Interviewer: The target is the bacterial flagellar protein FlbD: MIRLSRFDGSTFYLNAEHIQAVESTPDTHILLTNGQRYVVRESAEEVAAAVIRYQREVRQPWHSGLTAYRGGLDRQS

The starting binder is a nanobody, numbered sequentially along its chain: DVQLVESGGGLVQPGGSLRLSCAASGDISSIDMMGWYRQAPGKQRELVATIVLNRFTIYADSVKGRFTISRDNAKNTVYLQMNSLRPEDTAVYYCNAMRILPSGDELDYWGQGTLVTVSS

Predicted complex (target, then binder):
């Protein structure tokens, strides 16, 4: 989920995996795969950056049991 | 380092079509988005179209329905199909690739630009 802002200042969360297209200028319009459309305050570039960050966090799943490393003399939990 | 090579610009009449190509080479595994910006004389550089994470596209409203961006992953090349060209589309078109570092910093890579002139 990525956090976006409406023009009235309210915020909402959007499933980045459902984004089909983003339209820029003058306002940012986000089109979802289900045909829904949102108008947001973030620029198209800011939306792209949020999706990229989201994808990095999802791609590296947390190991809730923590993995300890020994790399030479160092320990990492 | 990423290198971007554009081609396909030129002179075209209003209503005509052009296809731009941008081939990426070098350290391309880290690129998060790739697409096109343009700059007309006396204006700021503006987004035209880009592909994000190979998942979705961004278009400027002014080109929606006329321009189509696509990518050939095997060639690491993006294309911009420009149809129904108008004199206001006249600009230098720049290929852009962007990487967001783990720190959150954005690294942009730019081609040299290719001129598109729409004139009767």
């Amino acid at each position: 989920m990525i956090r976006l802002s409406r023009f009235d200042g309210s915020t909402f969360y959007l499933n980045a995996e459902h984004i089909q297209a983003v339209e820029s200028t003058p306002d940012t319009h986000i089109l979802l795969t289900n045909g829904q459309r949102y108008v947001v305050r973030e620029s198209a570039e800011e939306v792209a950056a949020a999706v990229i960050r989201y994808q990095r966090e999802v791609r590296q799943p947390w190991h809730s049991g923590l993995t300890a490393y020994r790399g030479g003399l160092d320990r990492q939990s | 380092d990423v290198q971007l090579v554009e081609s396909g610009g030129g002179l075209v009449q209003p209503g005509g079509s052009l296809r731009l190509s941008c081939a990426a080479s070098g350290d391309i595994s880290s690129i998060d988005m790739m697409g096109w910006y343009r700059q007309a004389p006396g204006k700021q550089r503006e987004l035209v179209a880009t592909i994000v994470l190979n998942r979705f596209t961004i278009y400027a409203d002014s080109v929606k329905g006329r321009f189509t961006i696509s990518r050939d992953n095997a060639k690491n090349t993006v294309y911009l199909q420009m149809n129904s060209l108008r004199p206001e589309d006249t600009a230098v078109y720049y290929c852009n690739a962007m990487r967001i570092l783990p720190s959150g910093d954005e690294l942009d890579y730019w081609g040299q630009g290719t001129l598109v002139t729409v004139s009767s």

Designer: Every structure and outcome here is a computed prediction, with nothing measured in a lab.

Interviewer: The first round is V52->R/I58->H/P102->G in the binder. Does it weaken or strengthen binding?

Designer: It weakens predicted binding. Binder V52 originally rests against target A48 and I52, and binder I58 against target V22 and A44, while binder P102 only grazes target R56. The variant has no reliable placement. Polar side chains probably suit that nonpolar surface poorly, but no single mutation can be blamed.

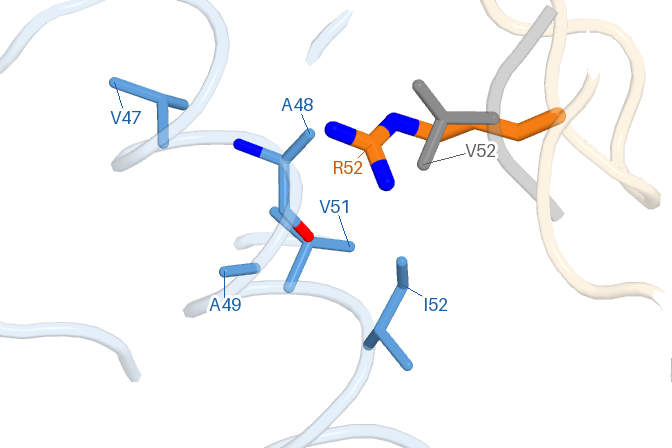
V52->R is overlaid on the earlier pose, with the old side chain gray, the new one orange, and target residues including A48 and I52 blue. Throughout, dashed lines are the polar contacts of just the one model drawn; the text follows the consensus of the predictions, so the two can differ.

Interviewer: Does the nanobody bind better with D32->E/Y59->D/L101->H?

Designer: No, it is predicted to bind worse. Binder D32 forms a salt bridge with target R56, which also hydrogen-bonds to the backbone of binder L101. Binder Y59 pairs its backbone with target V22 and S24. With no dependable pose afterward, it is unclear which contact suffers.

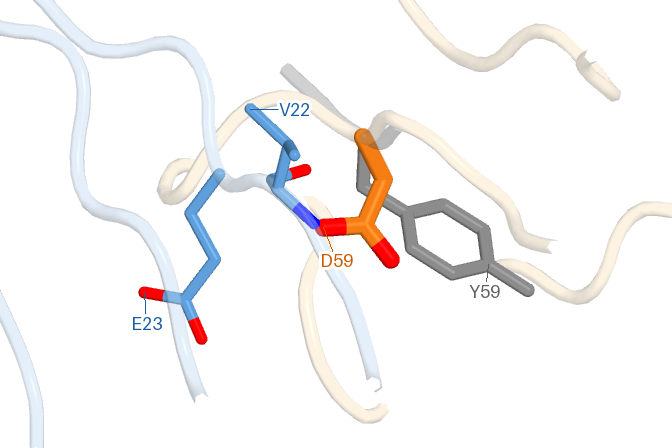
Y59->D is shown with target V22 and E23.

Interviewer: Is D32->W/F56->W/R99->M a favorable change?

Designer: No, the prediction is unfavorable. It removes binder R99's positive charge near target R56, but also the acid that pairs with that arginine. Binder F56 lies against target I19, Q20, V22 and V51, where tryptophan may be too bulky. The variant's placement is uncertain, and these effects cannot be separated.

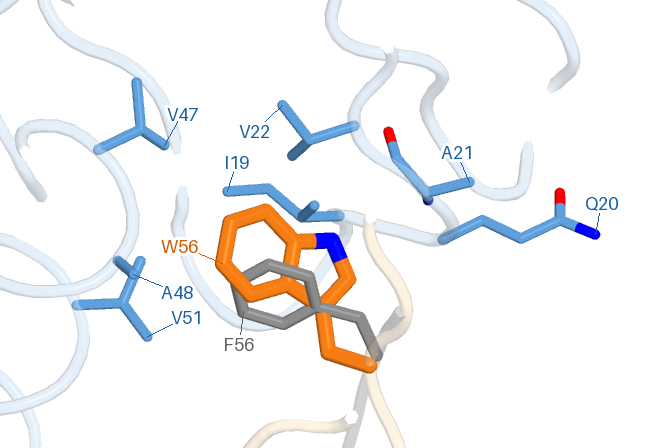
F56->W is overlaid on the earlier pose beside target I19, Q20, V22 and V51.

Interviewer: Is binding enhanced by F56->K alone?

Designer: No, predicted binding is diminished, and no convincing pose emerges. Lysine would bring a charge into the largely hydrophobic patch that the phenylalanine ring covers, and burying an unpaired charge is usually costly.

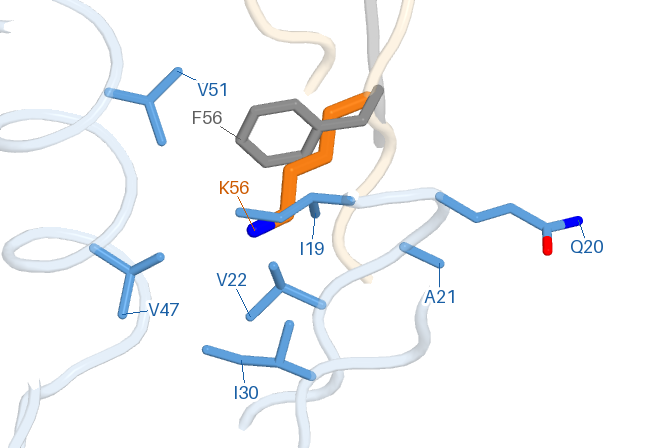
F56->K is overlaid on the earlier pose near target I19, V22 and V51.

Interviewer: Does I58->R strengthen binding or weaken it?

Designer: It weakens it in the prediction. The isoleucine, in the binder's CDR2 loop, touches target V22 and A44, while the arginine variant cannot be placed reliably. Neither target side chain can pair with a charge, which suggests this spot needs a nonpolar partner.

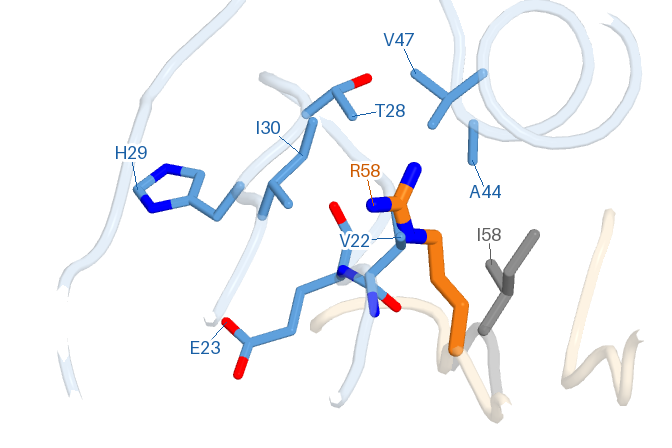
I58->R is overlaid on the earlier pose near target V22, E23 and A44.

Interviewer: Is binding any better with D32->S/V52->I/R55->Y?

Designer: No, it is expected to be worse. Serine cannot keep the salt bridge to target R56, and isoleucine adds bulk against target A48 and I52. Tyrosine replaces an arginine that hydrogen-bonds to target Q55 and the A16 backbone. Any of these could matter, and there is no trustworthy pose to distinguish them.

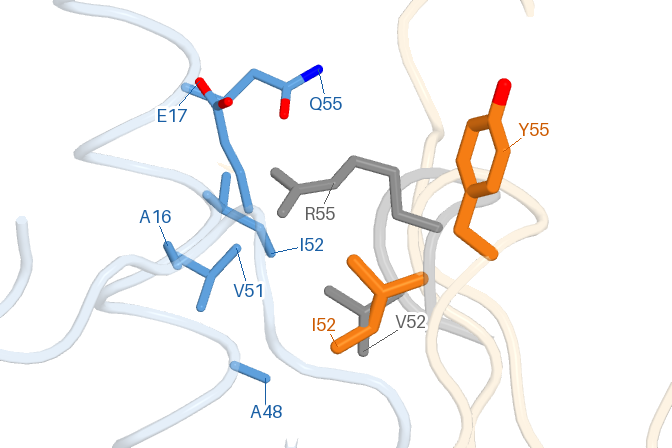
R55->Y and V52->I are overlaid on the earlier pose beside target A16, E17, A48, I52 and Q55.

Interviewer: Would you call I100->L favorable?

Designer: It is predicted to be neutral. In the binder's CDR3 loop, leucine still touches target A49 and I52 and keeps its backbone hydrogen bond to target R56. Packing against that arginine disappears, as does binder L101's bond to it, apparently at little cost. The mutation is not kept.

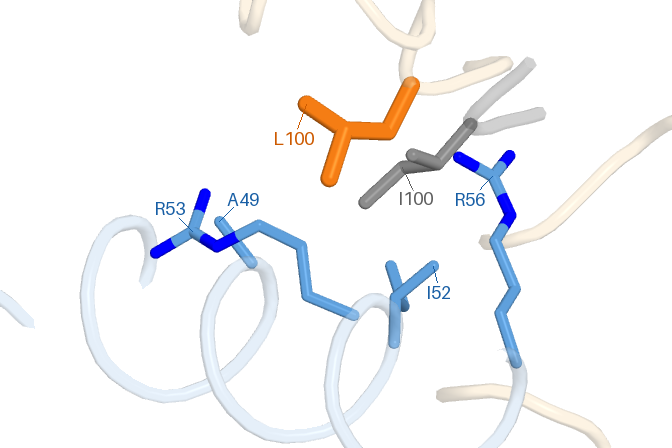
I100->L is shown with target A49, I52, R53 and R56.

Interviewer: Does F56->T enhance binding?

Designer: No, modelled binding is diminished, with no clear pose. Threonine is probably too short and polar to span target I19, V22 and V51 as the ring does. Together with the lysine result, this suggests that avoiding charge is not enough here.

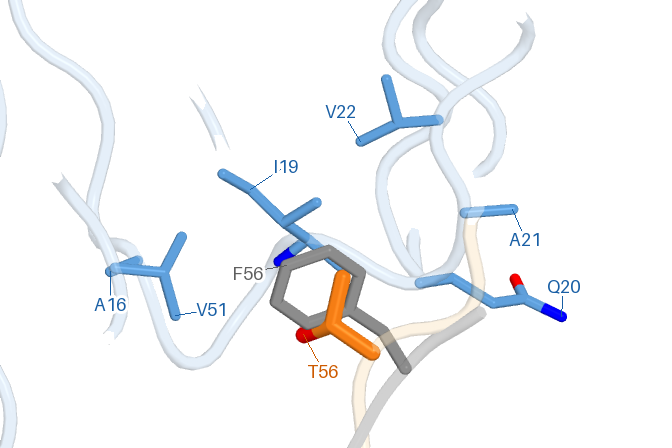
F56->T is shown with target I19, Q20, V22 and V51.

Interviewer: Does R99->Q weaken or strengthen binding?

Designer: Neither; predicted binding is steady. Glutamine removes a like charge near target R56 but makes no lasting contact, and binder L101 loses its backbone bond to that arginine. The starting sequence remains the best design so far.

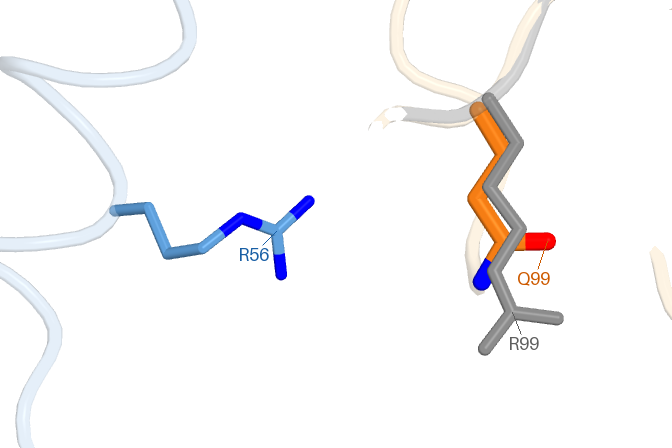
R99->Q is shown with target R56.

Interviewer: Does the nanobody bind better with G104->D?

Designer: Yes, it is predicted to bind better. Glycine has no consistent contact, whereas aspartate forms salt bridges with target R53 and R56. Binder I100 also gains contact with target R53. An acid seems to complement this positive stretch of helix, and D104 joins the best design so far.

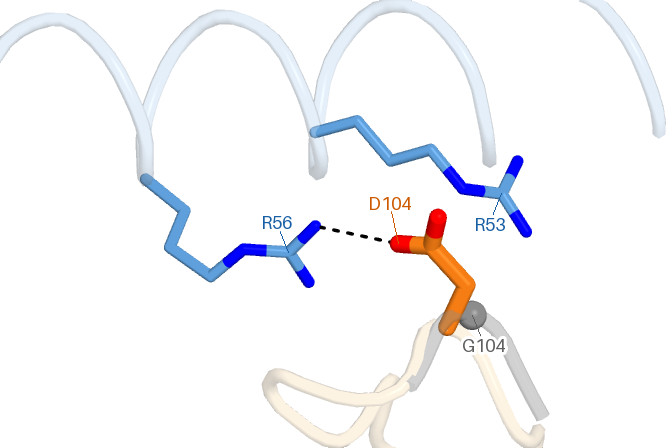
G104->D is shown with target R53 and R56.

Interviewer: On that background, is binding enhanced by I58->L?

Designer: No, computed binding is diminished, so isoleucine stays. Leucine is similarly hydrophobic but branches differently, which might alter the fit against target V22 and A44. Without a reliable pose, the contacts cannot settle it.

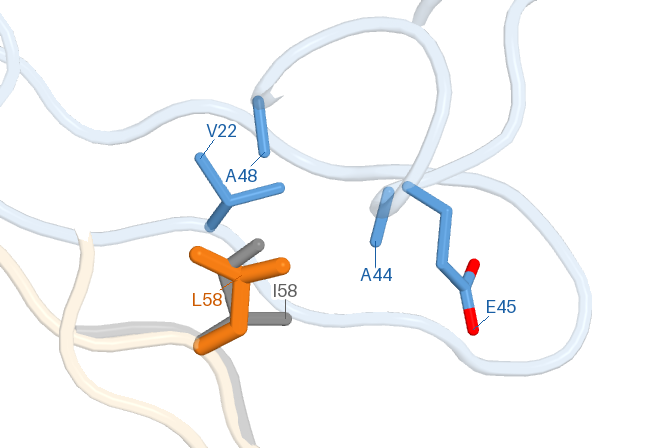
I58->L is shown with target V22, A44, E45 and A48.

Interviewer: Does L101->T strengthen or weaken binding?

Designer: It strengthens predicted binding and is carried forward. The backbone hydrogen bond to target R56 persists, and binder D104 now also nestles against target R53. The benefit may be indirect, through the way CDR3 sits.

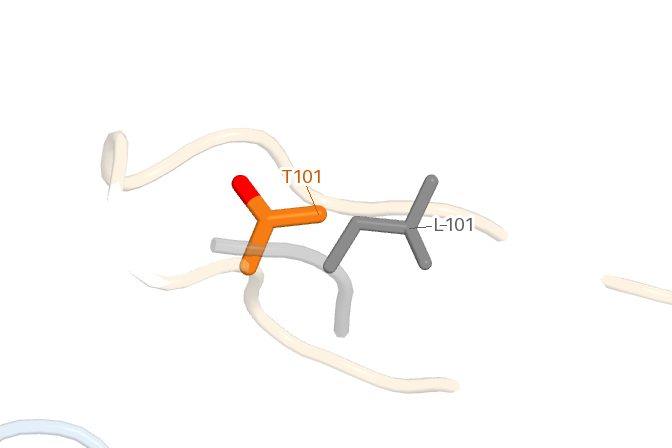
L101->T is shown with no target residue close enough to draw.

Interviewer: With T101 in the binder, is binding better with I58->L?

Designer: No, it is predicted to be far worse, and the mutation is dropped. Leucine still touches target V22 and A44, but elsewhere binder E106 loses a salt bridge with target R53. That may contribute, though the local contacts do not explain so large a fall.

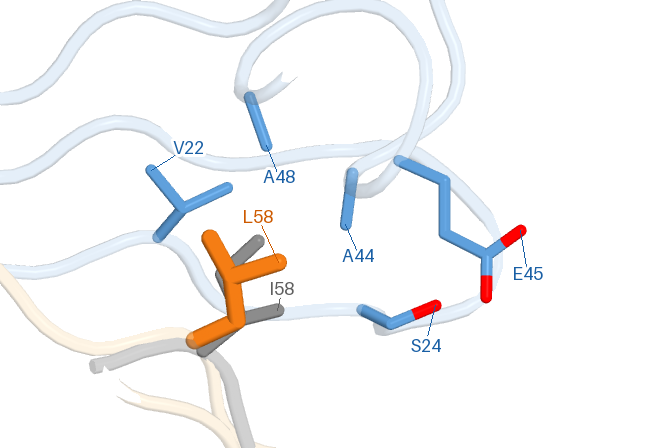
I58->L is shown with target V22, S24, A44 and A48.

Interviewer: Is R55->G/T101->Y/P102->L favorable?

Designer: No, it is strongly unfavorable in the prediction, leaving no credible pose. Glycine removes the side chain that bonds to target Q55 and the A16 backbone. The other mutations may reshape CDR3 near target R56, where binder T101 makes a backbone bond and P102 brushes past. Their separate effects are unknown.

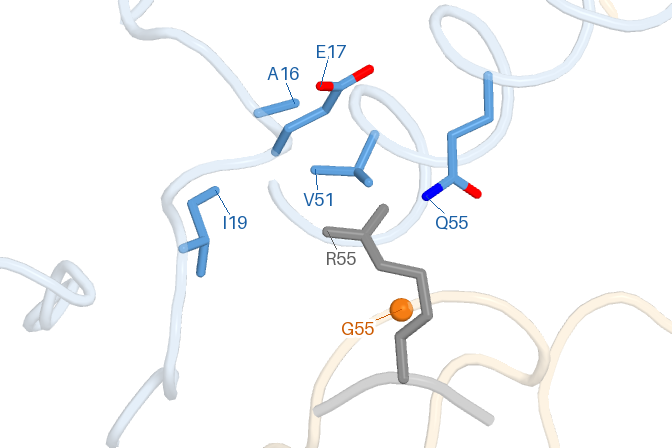
R55->G is shown with target A16, E17 and Q55.

Interviewer: Is binding enhanced by Y59->W?

Designer: Yes, predicted binding is enhanced, and the mutation is kept. Tryptophan preserves the backbone pairing with target V22 and S24, adds a hydrogen bond to S24, and lies against target Y69, R70 and G71. The pose shifts, and binder I51, N54 and T57 also meet target Y69. The larger ring may help by offering more packing surface.

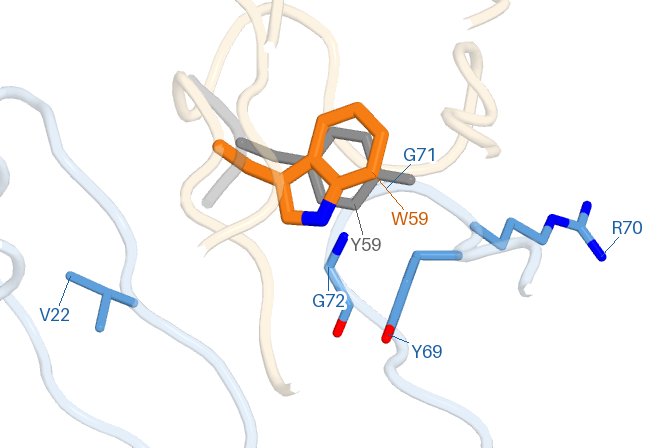
Y59->W is shown with the old binder laid onto the new pose, near target V22, Y69, R70 and G71.

Interviewer: With W59 in the binder, does I58->L weaken or strengthen binding?

Designer: Here it strengthens predicted binding and enters the best design so far. The pose shifts again, and leucine reaches target A48 as well as V22 and A44. Binder D61 gains a backbone bond with target S24 and contact with T25. Binder D32 loses its salt bridge to target R56, and binder I51 and N54 let go of target Y69. Since the same mutation fares worse in earlier rounds, its value probably depends on the neighboring tryptophan and the altered pose.

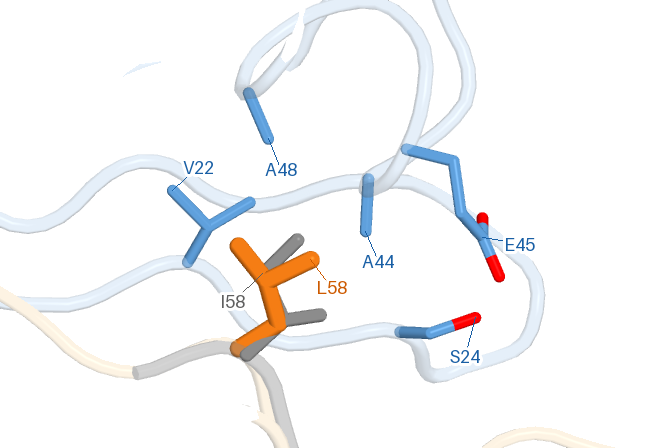
I58->L is shown beside target V22, S24, A44 and A48.

Interviewer: Does the nanobody bind better with L58->S?

Designer: No, modelled binding is far worse, so leucine stays. Serine only skims target V22 and A44 and no longer reaches A48. A small polar side chain likely leaves this hydrophobic patch poorly covered.

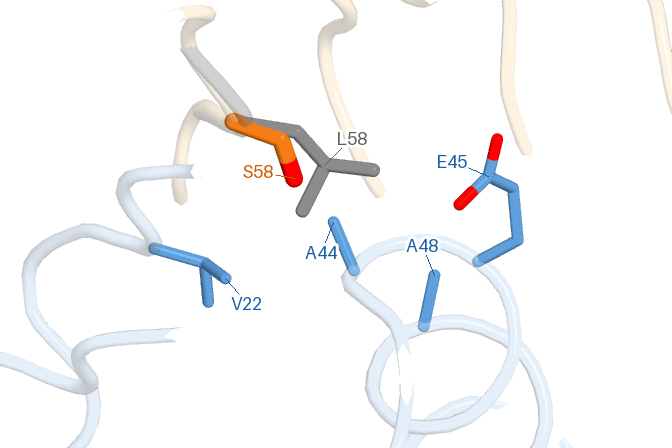
L58->S is shown with target V22, A44 and A48.

Interviewer: Is T57->I/M98->F/D108->N a favorable change?

Designer: Yes, it is predicted to be favorable, and all three are kept. Binder F98 presses against target I52, which methionine hardly reaches. Binder I57 retains the backbone bond to target V22, and binder position 108 has no stable contact either way. Binder D32 regains its salt bridge to target R56 and binder M33 meets target A48, while binder D104 loses its packing against target R53. The new ring is a plausible contributor, but no variant isolates it.

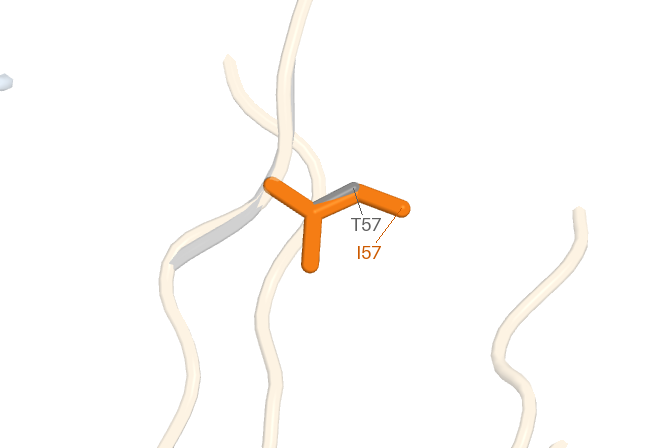
T57->I is shown with no target residue close enough to draw.

Interviewer: Which design is best overall?

Designer: The one carrying T57->I/I58->L/Y59->W/M98->F/L101->T/G104->D/D108->N. Its interface is modelled with confidence, and it is predicted to bind far better than the start: DVQLVESGGGLVQPGGSLRLSCAASGDISSIDMMGWYRQAPGKQRELVATIVLNRFILWADSVKGRFTISRDNAKNTVYLQMNSLRPEDTAVYYCNAFRITPSDDELNYWGQGTLVTVSS

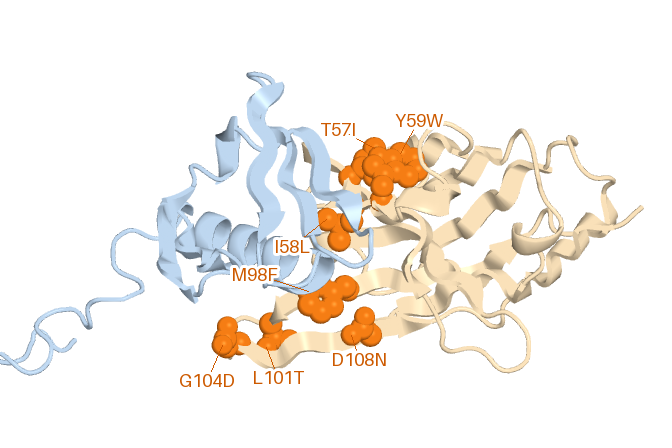
The whole final complex shows the target in pale blue and the binder in pale orange, with side chains that differ from the start as orange spheres.

Interviewer: What does this target want from a binder?

Designer: The predictions favor a hydrophobic center beside a paired backbone. Binder positions 57, 59 and 61 hydrogen-bond through their backbones to the target strand at V22 and S24, with tryptophan preferred to tyrosine at 59. Binder F56 covers target I19, V22 and V51. Binder position 58 needs a branched nonpolar side chain against target V22 and A44, with leucine favored only once W59 is present. Binder V52, L53, F98 and I100 gather around target I52, and leucine is tolerated at 100.

Around that center, the predictions favor acids facing the target's arginines: binder D32 for target R56, and binder D104 and E106 for target R53. Threonine is preferred to leucine at binder position 101, and binder R55 retains a hydrogen bond to the backbone of target A16.

They disfavor positively charged or small polar side chains at binder positions 56 and 58. Replacing binder D32 or R55 also looks risky, though those changes appear only alongside other mutations.